The binder covers a patch of its target where a short helical stretch, offering two leucines, an asparagine and a phenylalanine, sits among loops lined with prolines, alanines and a few charged residues. The surface is mostly greasy, with exposed backbone and isolated charges between the greasy spots. The target is an enoyl-CoA hydratase/isomerase family protein from Caballeronia humi, and the sequence shown may be one domain of it. The binder is an 80-residue minibinder. All structures here are computer models, and the effects on binding are estimates drawn from them; no experiment has tested either.

Target sequence: MSLTLEKRDGIAIVTLDRPPVNALTLALYSEIADLFENLGKELDVHCAIFTGAGNRAFCAGLDLNEFLSATPEQDPERAAIVRRTFSAVYRCPIPVIAAVNGPALGAGSVLATVCDIRIAASNARFGTPEINVGRCGGAAHHGRLIPQGALRRMYFTGEPIGAQEAFRLGLIDEVVEPEDLMTTALRLAAKIAA

Starting binder sequence: GIEELKDLFKAVEGMDDEDEAVAYAQEIIKIIKARLAELDDDDDDDDDDDKKEAERLRRLLAYIKAFLKNFYGIDADDNQ

Predicted complex (target, then binder):
């Protein structure tokens, strides 16, 4: 299973688990959308944490096979799946905390951005630009959180920003050591769920 | 071809050792660049298969470069 949901004490823990780097197939995009669209129907869930499994990444973005298989004919359908997924997380009726456990690349960075709150491990990196990225709304989502100059620099250079720089720019709300990430996220979620 | 290079890079994504992963990814980049040089006839409208392969190879190259930069902090400033 590439997406898991654990519920405890009013908190939903949503884990993206697709080894080795939690890359997104189109099917996994749809699973995320379905999960977050239905999360408000859970009677005893008041806050969600969204995180990546393993120790290599939060989410590396679109799967390589999916990326290479894209054709002009499929572009509108794929874009619709991606937009639905970002909207499902962004519009989730309960608060969503991104616990960014490692690198968040492309769509992975956008998934963190569309959550309400972001806590990042000190080894996290946020890489938004791909050389040909632009059509799925990623720049607009990042533009809600960071200054235009910084955003344009990321897109023009393709350079990721580290957790401390992301905190300085306002992209994330707290930086912690990796071993403290889930404890910190759970403590905040408990306050929200209370 | 491109399927073999794709499969090689998927193996790189799974490597635990950073030095090994970077070294293999850089070798894959070298192979892609060499093949693109063989196919670099952007004005050859008579060979659609070569044009399609070159486009897919450029996309694979971009993906690998982004991976190295974002995961390992390596600027794979290749000689484009």
């Amino acid at each position: 299973m590439s997406l898991t949901l654990e519920k405890r004490d009013g908190i939903a823990i949503v884990t993206l688990d697709r080894p080795p780097v939690n890359a997104l197939t189109l099917a996994l995009y749809s699973e995320i959308a379905d999960l977050f669209e239905n999360l408000g129907k859970e009677l005893d869930v008041h806050c969600a944490i969204f995180t990546g499994a393993g120790n290599r990444a939060f989410c590396a973005g679109l799967d390589l096979n999916e990326f290479l298989s894209a054709t002009p004919e499929q572009d509108p359908e794929r874009a619709a799946i991606v937009r639905r997924t970002f909207s499902a997380v962004y519009r989730c009726p309960i608060p969503v905390i991104a616990a960014v456990n490692g690198p968040a690349l492309g769509a992975g960075s956008v998934l963190a951005t569309v959550c309400d709150i972001r806590i990042a491990a000190s080894n996290a990196r946020f890489g938004t630009p791909e050389i040909n990225v632009g059509r799925c709304g990623g720049a607009a989502h990042h533009g809600r959180l960071i200054p235009q100059g910084a955003l344009r620099r990321m897109y023009f250079t393709g350079e990721p920003i580290g957790a401390q720089e992301a905190f300085r720019l306002g992209l994330i709300d707290e930086v912690v050591e990796p071993e403290d990430l889930m404890t910190t996220a759970l403590r905040l979620a408990a306050k929200i769920a209370a | 071809g491109i399927e073999e290079l794709k499969d090689l890079f998927k193996a790189v994504e799974g490597m635990d050792d950073e030095d090994e992963a970077v070294a293999y990814a850089q070798e894959i980049i070298k192979i892609i660049k060499a093949r693109l040089a063989e196919l670099d006839d952007d004005d050859d409208d008579d060979d659609d298969d070569d044009k399609k392969e070159a486009e897919r190879l450029r996309r694979l190259l971009a993906y690998i470069k982004a991976f190295l930069k974002n995961f390992y902090g390596i600027d794979a400033d290749d000689n484009q």

Helix 1 and helix 3 of the binder carry the contacts. Both chains have an Arg56 and a Phe67, so the text says which chain is meant. The starting design is the first baseline.

The first mutant is Arg59Ile + Tyr63Leu, both on helix 3. In the baseline, the Arg59 side chain hydrogen-bonds to the backbone of target Phe67 and Ala70 and lies against Phe67. Tyr63 hydrogen-bonds to the backbone of Leu62 and Leu64 and touches Asp63, Leu64 and Phe67. In this model, Arg59Ile + Tyr63Leu appears to leave the binder far worse at binding the target, so the baseline stands. No reliable placement emerges for either new residue. Neither aliphatic side chain can make the lost hydrogen bonds, which probably matters here.

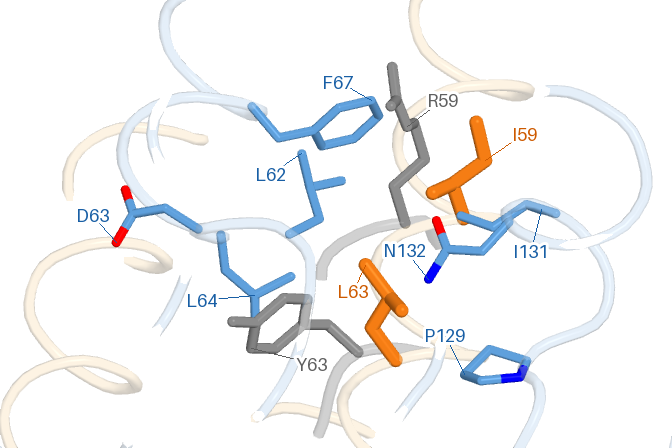
Close-up of Arg59Ile and Tyr63Leu near target Leu62, Leu64 and Phe67, with the old side chains gray, the new ones orange and the target's residues blue. The close-ups each come from a single predicted structure, whose polar contacts are dashed; the discussion ignores those that don't recur across predictions.

Next is Lys10Tyr + Tyr63Lys. Lys10, on helix 1, only grazes target Leu64 and Asn65, while Tyr63 has the contacts just described. Annotation // Lys10Tyr + Tyr63Lys // predicted to be a much worse binder. The baseline is kept. The model again gives no trustworthy position for the new side chains. Lysine is not aromatic, so it is probably a poor stand-in for tyrosine beside Leu64 and Phe67.

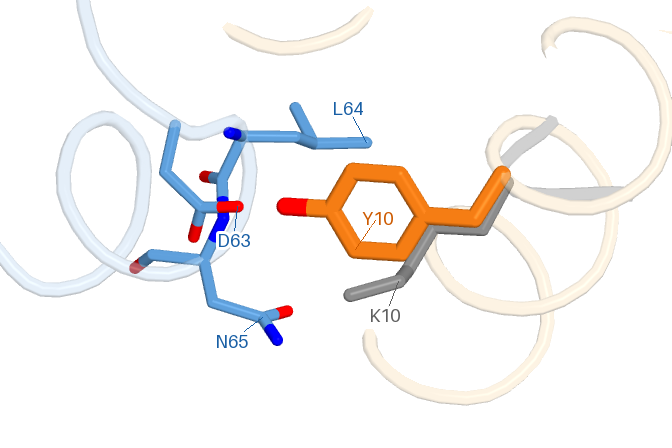
Close-up of Lys10Tyr, laid onto the earlier design's pose, near target Asp63, Leu64 and Asn65.

Ala62Phe + Phe71Met changes two more helix 3 positions. Ala62 has no lasting contact with the target; Phe71 touches Val21, Ala57, Ala60, Pro103 and Leu105. Variant Ala62Phe + Phe71Met behaves as an improved binder in the predictions and becomes the new baseline. Phe62 now meets target Phe67, while Met71 keeps only Pro103. The added aromatic contact may help, but the pair does not show which substitution is responsible.

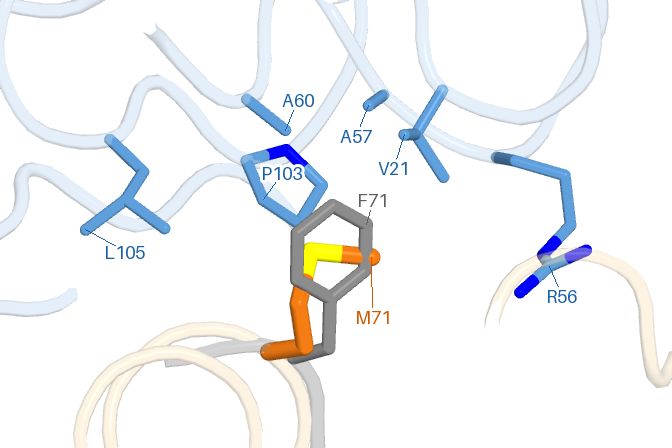
Close-up of Phe71Met near target Val21, Ala57, Ala60, Pro103 and Leu105.

The next mutant is Arg59Lys + Gly73Asp. Arg59 now hydrogen-bonds to the backbone of target Phe67 only, and still lies against that residue. Gly73, in the loop after helix 3, lightly touches Arg125. Predicted annotation for Arg59Lys + Gly73Asp: about affinity-neutral. The baseline does not change. Lys59 keeps the hydrogen bond and adds contact with Leu68, and Asp73 forms a salt bridge with Arg125. Lysine retains the positive charge of arginine, which probably explains why it is tolerated.

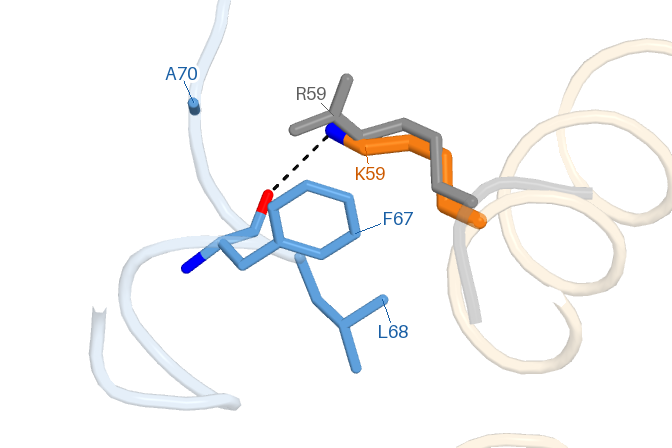
Close-up of Arg59Lys near target Phe67, Leu68 and Ala70.

Lys6Glu + Gly14Trp moves to helix 1. Lys6 lies against target Leu64, Asn65 and Leu68 and hydrogen-bonds to Asn65; Gly14 has slight contact with Pro20 and Arg56. In this model, the pair appears to leave the binder worse at binding the target, and the baseline remains. Glu6 retains only Leu68, while Trp14 covers Pro19 and Pro20. The lost hydrogen bond to Asn65 may outweigh the new proline contacts.

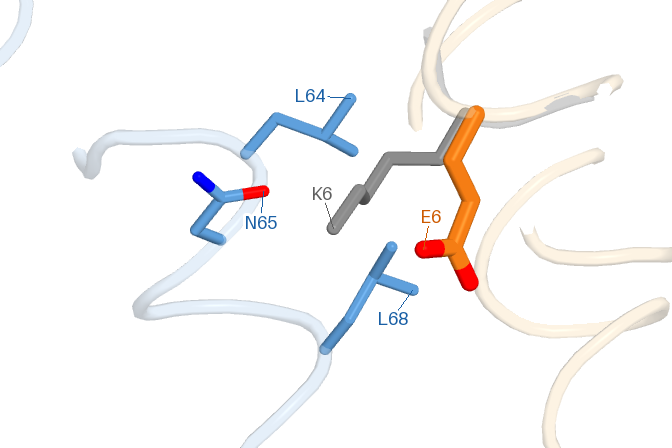
Close-up of Lys6Glu near target Leu64, Asn65 and Leu68.

Lys6Val + Tyr63His returns to two positions already described, with the same baseline contacts: Lys6 on Leu64, Asn65 and Leu68, and Tyr63 on the Leu62 to Leu64 stretch and Phe67. Annotation // Lys6Val + Tyr63His // predicted to be a worse binder. It is not carried forward. Val6 touches only Leu64. His63 still reaches Leu64 and Phe67 but makes no hydrogen bond to the target's backbone. The loss of polar contacts at both positions is a likely cause.

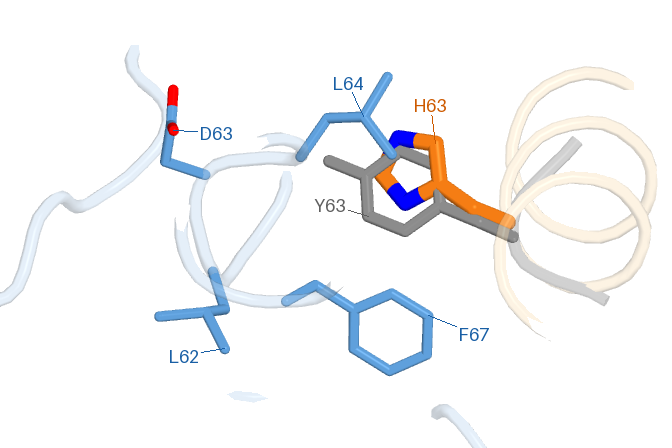
Close-up of Tyr63His near target Leu62, Asp63, Leu64 and Phe67.

In Glu13Tyr + Asn70Trp, the first position is near the end of helix 1, where the backbone of Glu13 hydrogen-bonds to target Arg56. The second is on helix 3, where Asn70 touches Leu105 and Pro160. Variant Glu13Tyr + Asn70Trp behaves as a severely compromised binder in the predictions, and the baseline holds. Neither aromatic residue is placed reliably. Both are much larger than the residues they replace, so crowding is a reasonable guess.

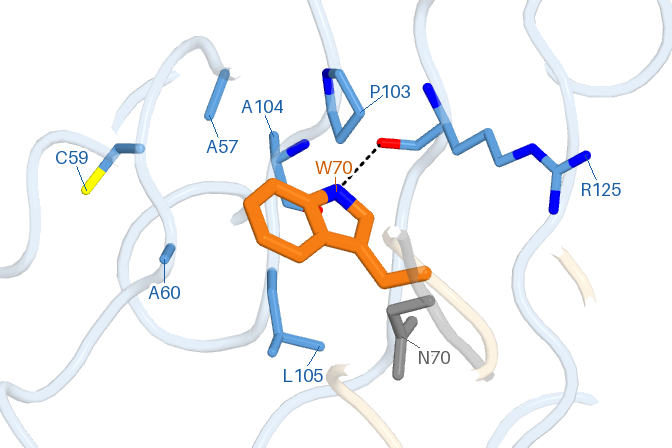
Close-up of Asn70Trp near target Pro103, Leu105 and Arg125.

Leu60Trp + Tyr72Phe comes next. Leu60 sits against target Leu64 and Leu68, and the Tyr72 side chain hydrogen-bonds to target Arg56. Predicted annotation for Leu60Trp + Tyr72Phe: strongly affinity-reducing. The baseline stays. The modeled pose is too uncertain to read new contacts from. Tryptophan may be too large for the leucine's place, and phenylalanine lacks the hydroxyl needed for tyrosine's hydrogen bond.

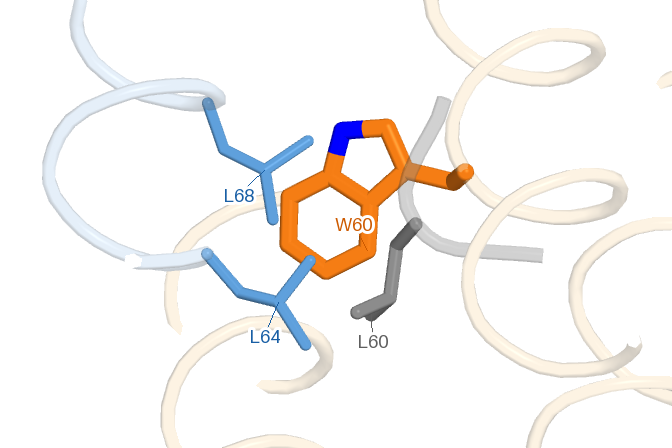
Close-up of Leu60Trp near target Leu64 and Leu68.

Arg59Val + Met71Phe puts phenylalanine back at position 71. Arg59 contributes its contact and hydrogen bond at target Phe67, and Met71 touches Pro103. In this model, the mutant appears worse at binding the target and is dropped. Phe71 regains Val21, Ala57, Ala60, Pro103 and Leu105, while Val59 touches Phe67 and Leu68 without a hydrogen bond. Losing the positive charge at position 59 probably costs more than the wider greasy contact returns.

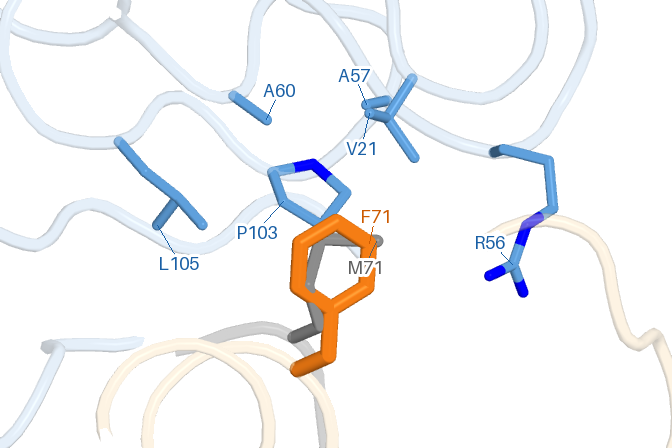
Close-up of Met71Phe near target Val21, Ala57, Ala60, Pro103 and Leu105.

Glu13Ser + Asn70Val alters the backbone-bonded Glu13 and the Asn70 that touches Leu105 and Pro160. Annotation // Glu13Ser + Asn70Val // predicted to be a worse binder. The baseline is unchanged. The binder shifts: Ser13 loses its bond to target Arg56, and Lys6 loses Leu64 and Asn65. Val70 keeps both old contacts and gains a backbone hydrogen bond to Arg125, binder Phe9 reaches Leu64 and Leu68, and binder Arg56 bonds to the backbone of target Phe67. The contacts do not settle which substitution causes the shift.

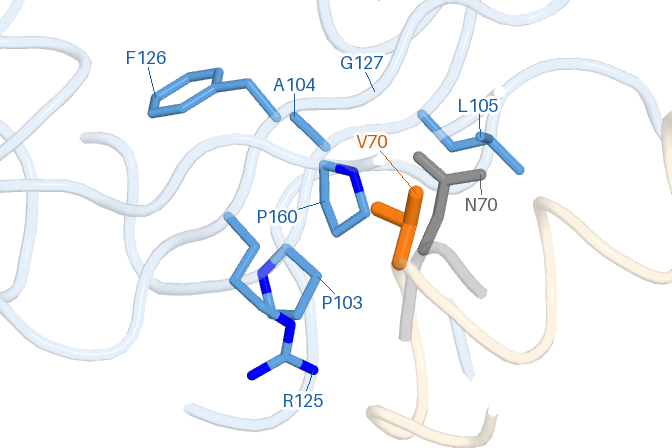
Close-up of Asn70Val near target Leu105, Arg125 and Pro160.

Glu13Gln + Lys69Met pairs the same helix 1 position with Lys69, whose side chain hydrogen-bonds to the backbone of Thr157 and touches Gly158, Glu159 and Pro160. Variant Glu13Gln + Lys69Met behaves as an improved binder in the predictions and becomes the new baseline. Gln13 keeps the backbone bond to target Arg56. Met69 touches only Pro160, and nearby Ala66 now reaches Pro129. An uncharged, greasy side chain may suit the proline better than lysine does, though the two substitutions are not separated.

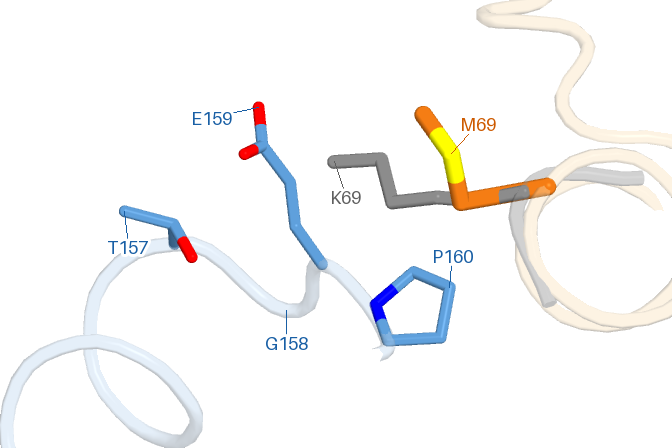
Close-up of Lys69Met near target Thr157, Gly158, Glu159 and Pro160.

Arg56Glu + Ala66Gly changes binder Arg56, which makes slight contact with target Leu68, and Ala66, which touches Pro129. Predicted annotation for Arg56Glu + Ala66Gly: roughly affinity-neutral. The baseline is retained. Glu56 makes the same slight contact, Gly66 makes none, and Lys6 loses its contact with Asn65. Both original contacts are small, which probably explains the small effect.

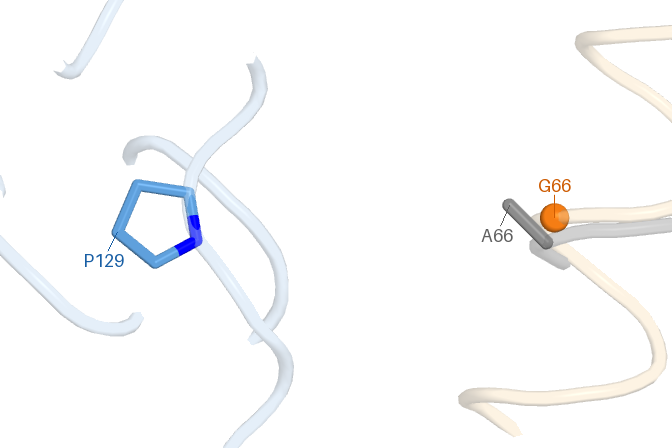
Close-up of Ala66Gly near target Pro129.

In Met15Asp + Asn70Tyr, the backbone of Met15, in the loop after helix 1, hydrogen-bonds to target Arg56, and Asn70 touches Leu105 and Pro160. In this model, the pair appears to leave the binder far worse at binding the target, so the baseline stays. Tyr70 spreads over Leu105, Pro129, Pro160 and their neighbors and bonds to the backbone of Gly158 and Glu159. However, the binder shifts, Asp15 loses its backbone bond, and Lys6 loses Leu64 and Asn65, although Phe9 and Lys10 pick up contacts there. The bulk of tyrosine may force the shift.

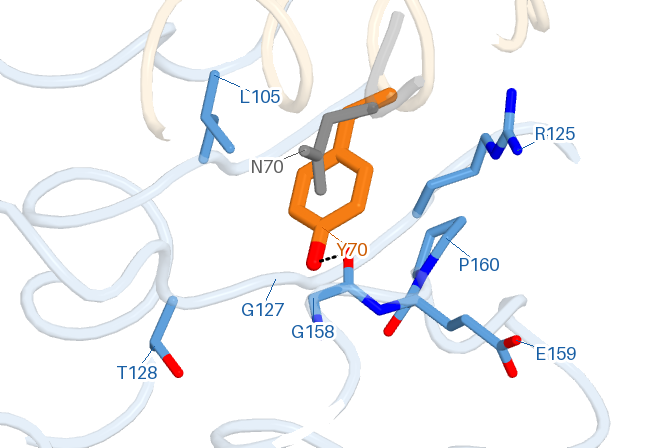
Close-up of Asn70Tyr near target Leu105, Gly158, Glu159 and Pro160.

Gly14Glu + Asn70Gly starts from a Gly14 that grazes Pro20 and target Arg56, and an Asn70 that touches Leu105 and Pro160. Annotation // Gly14Glu + Asn70Gly // predicted to be a better binder. It becomes the new baseline. Glu14 settles against Pro20, and Gly70, with no side chain to offer, makes a backbone hydrogen bond to Arg125. The small size of glycine may suit this spot, but the pair leaves the credit shared.

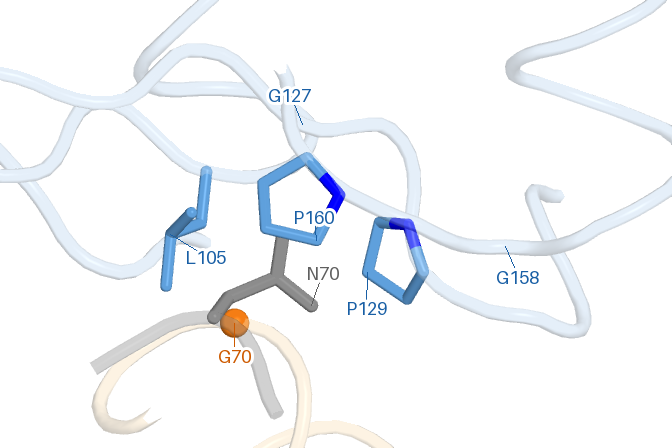
Close-up of Asn70Gly near target Leu105, Gly158 and Pro160.

Glu14Gly + Gly73Asp reverses one of those substitutions, removing Glu14 from Pro20, and changes Gly73, which now has no steady contact. Variant Glu14Gly + Gly73Asp behaves as a binder about equivalent to the baseline in the predictions, and is not carried forward. Gly14 again only grazes Pro20 and target Arg56, while Asp73 forms a salt bridge with Arg125. Either both effects are small or they offset each other.

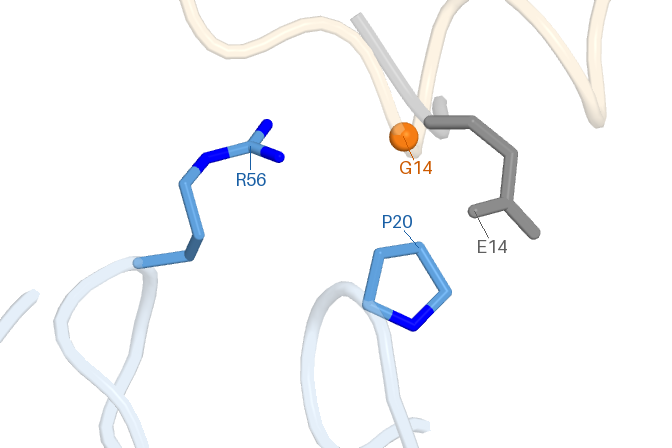
Close-up of Glu14Gly near target Pro20 and Arg56.

Tyr63Arg + Tyr72Leu replaces two tyrosines on helix 3: Tyr63, with its backbone hydrogen bonds and contacts around Leu64 and Phe67, and Tyr72, which now only brushes target Arg56. Predicted annotation for Tyr63Arg + Tyr72Leu: strongly affinity-reducing. The baseline is kept. No dependable pose results. Arginine, like lysine, brings a charge and no aromatic ring to position 63, a likely poor match for its greasy neighbors.

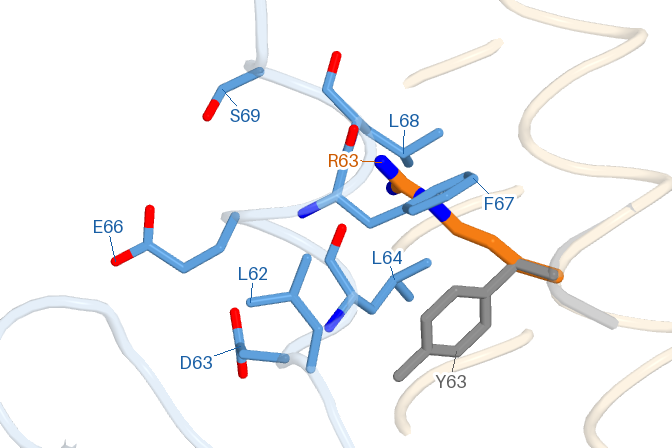
Close-up of Tyr63Arg, laid onto the earlier design's pose, near target Leu62, Asp63, Leu64 and Phe67.

Arg59Trp + Phe62Ile alters Arg59, which bonds to the backbone of target Phe67 and touches its side, and Phe62, which touches Phe67 and Glu130. In this model, the mutant appears far worse at binding the target, and the baseline stands. Trp59 keeps the bond and the contact, and Leu60 gains Leu64, but Ile62 has no steady contact. Loss of the charge at 59 and of the aromatic ring at 62 are both plausible causes.

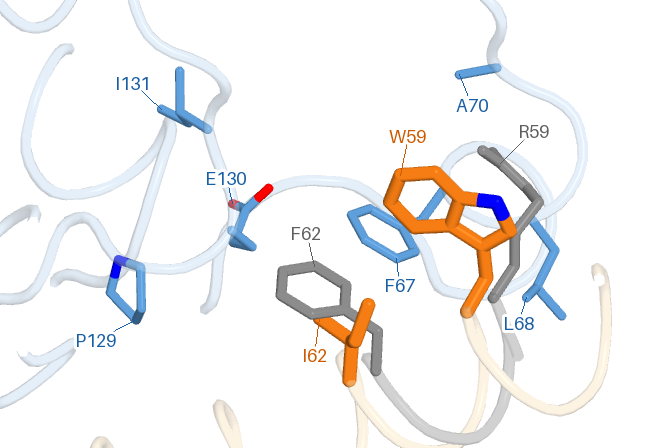
Close-up of Arg59Trp and Phe62Ile near target Phe67, Leu68 and Glu130.

The best design overall is therefore the Gly14Glu + Asn70Gly mutant, which also carries Glu13Gln, Ala62Phe, Lys69Met and Phe71Met. It is predicted to bind far better than the starting design.

Best binder sequence: GIEELKDLFKAVQEMDDEDEAVAYAQEIIKIIKARLAELDDDDDDDDDDDKKEAERLRRLLFYIKAFLMGMYGIDADDNQ

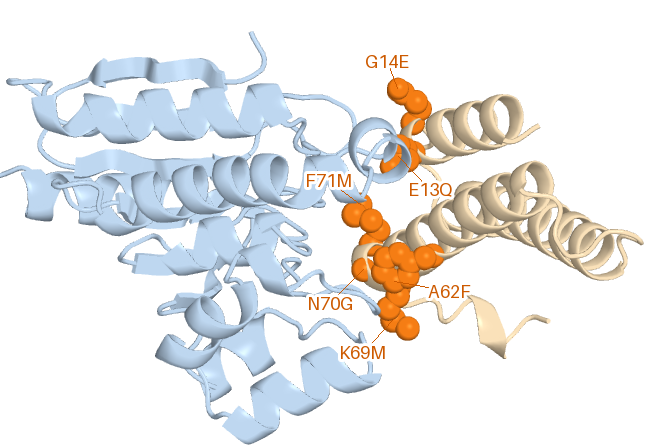
The whole complex of the best design, with the target pale blue, the binder pale orange and the side chains that differ from the start shown as orange spheres.

The predictions favor a binder that grips the target's helical stretch with a few specific side chains and stays compact beside the loops. Every mutant carries two substitutions, so these lessons are tendencies rather than isolated effects. Position 63 calls for tyrosine, aromatic and able to hydrogen-bond: leucine, lysine, histidine and arginine all appear in weaker mutants. Position 59 favors a positive charge; lysine is tolerated, while isoleucine, valine and tryptophan accompany losses. Position 6 seems to want lysine, which reaches both Asn65 and the leucines. Phenylalanine at 62 looks useful against Phe67, and leucine at 60 looks safer than tryptophan.

Near the loops, position 70 favors glycine, and tryptophan, tyrosine and valine are best avoided, even when they add contacts. Methionine appears to suit 69 and 71, though less certainly. Position 13 accepts glutamine, which preserves the backbone bond to target Arg56; serine and tyrosine fare worse in their pairs. Positions 14, 56, 66 and 73 look more forgiving, and a salt bridge from 73 to Arg125 brings no clear gain. Above all, more contact does not reliably mean better predicted binding here.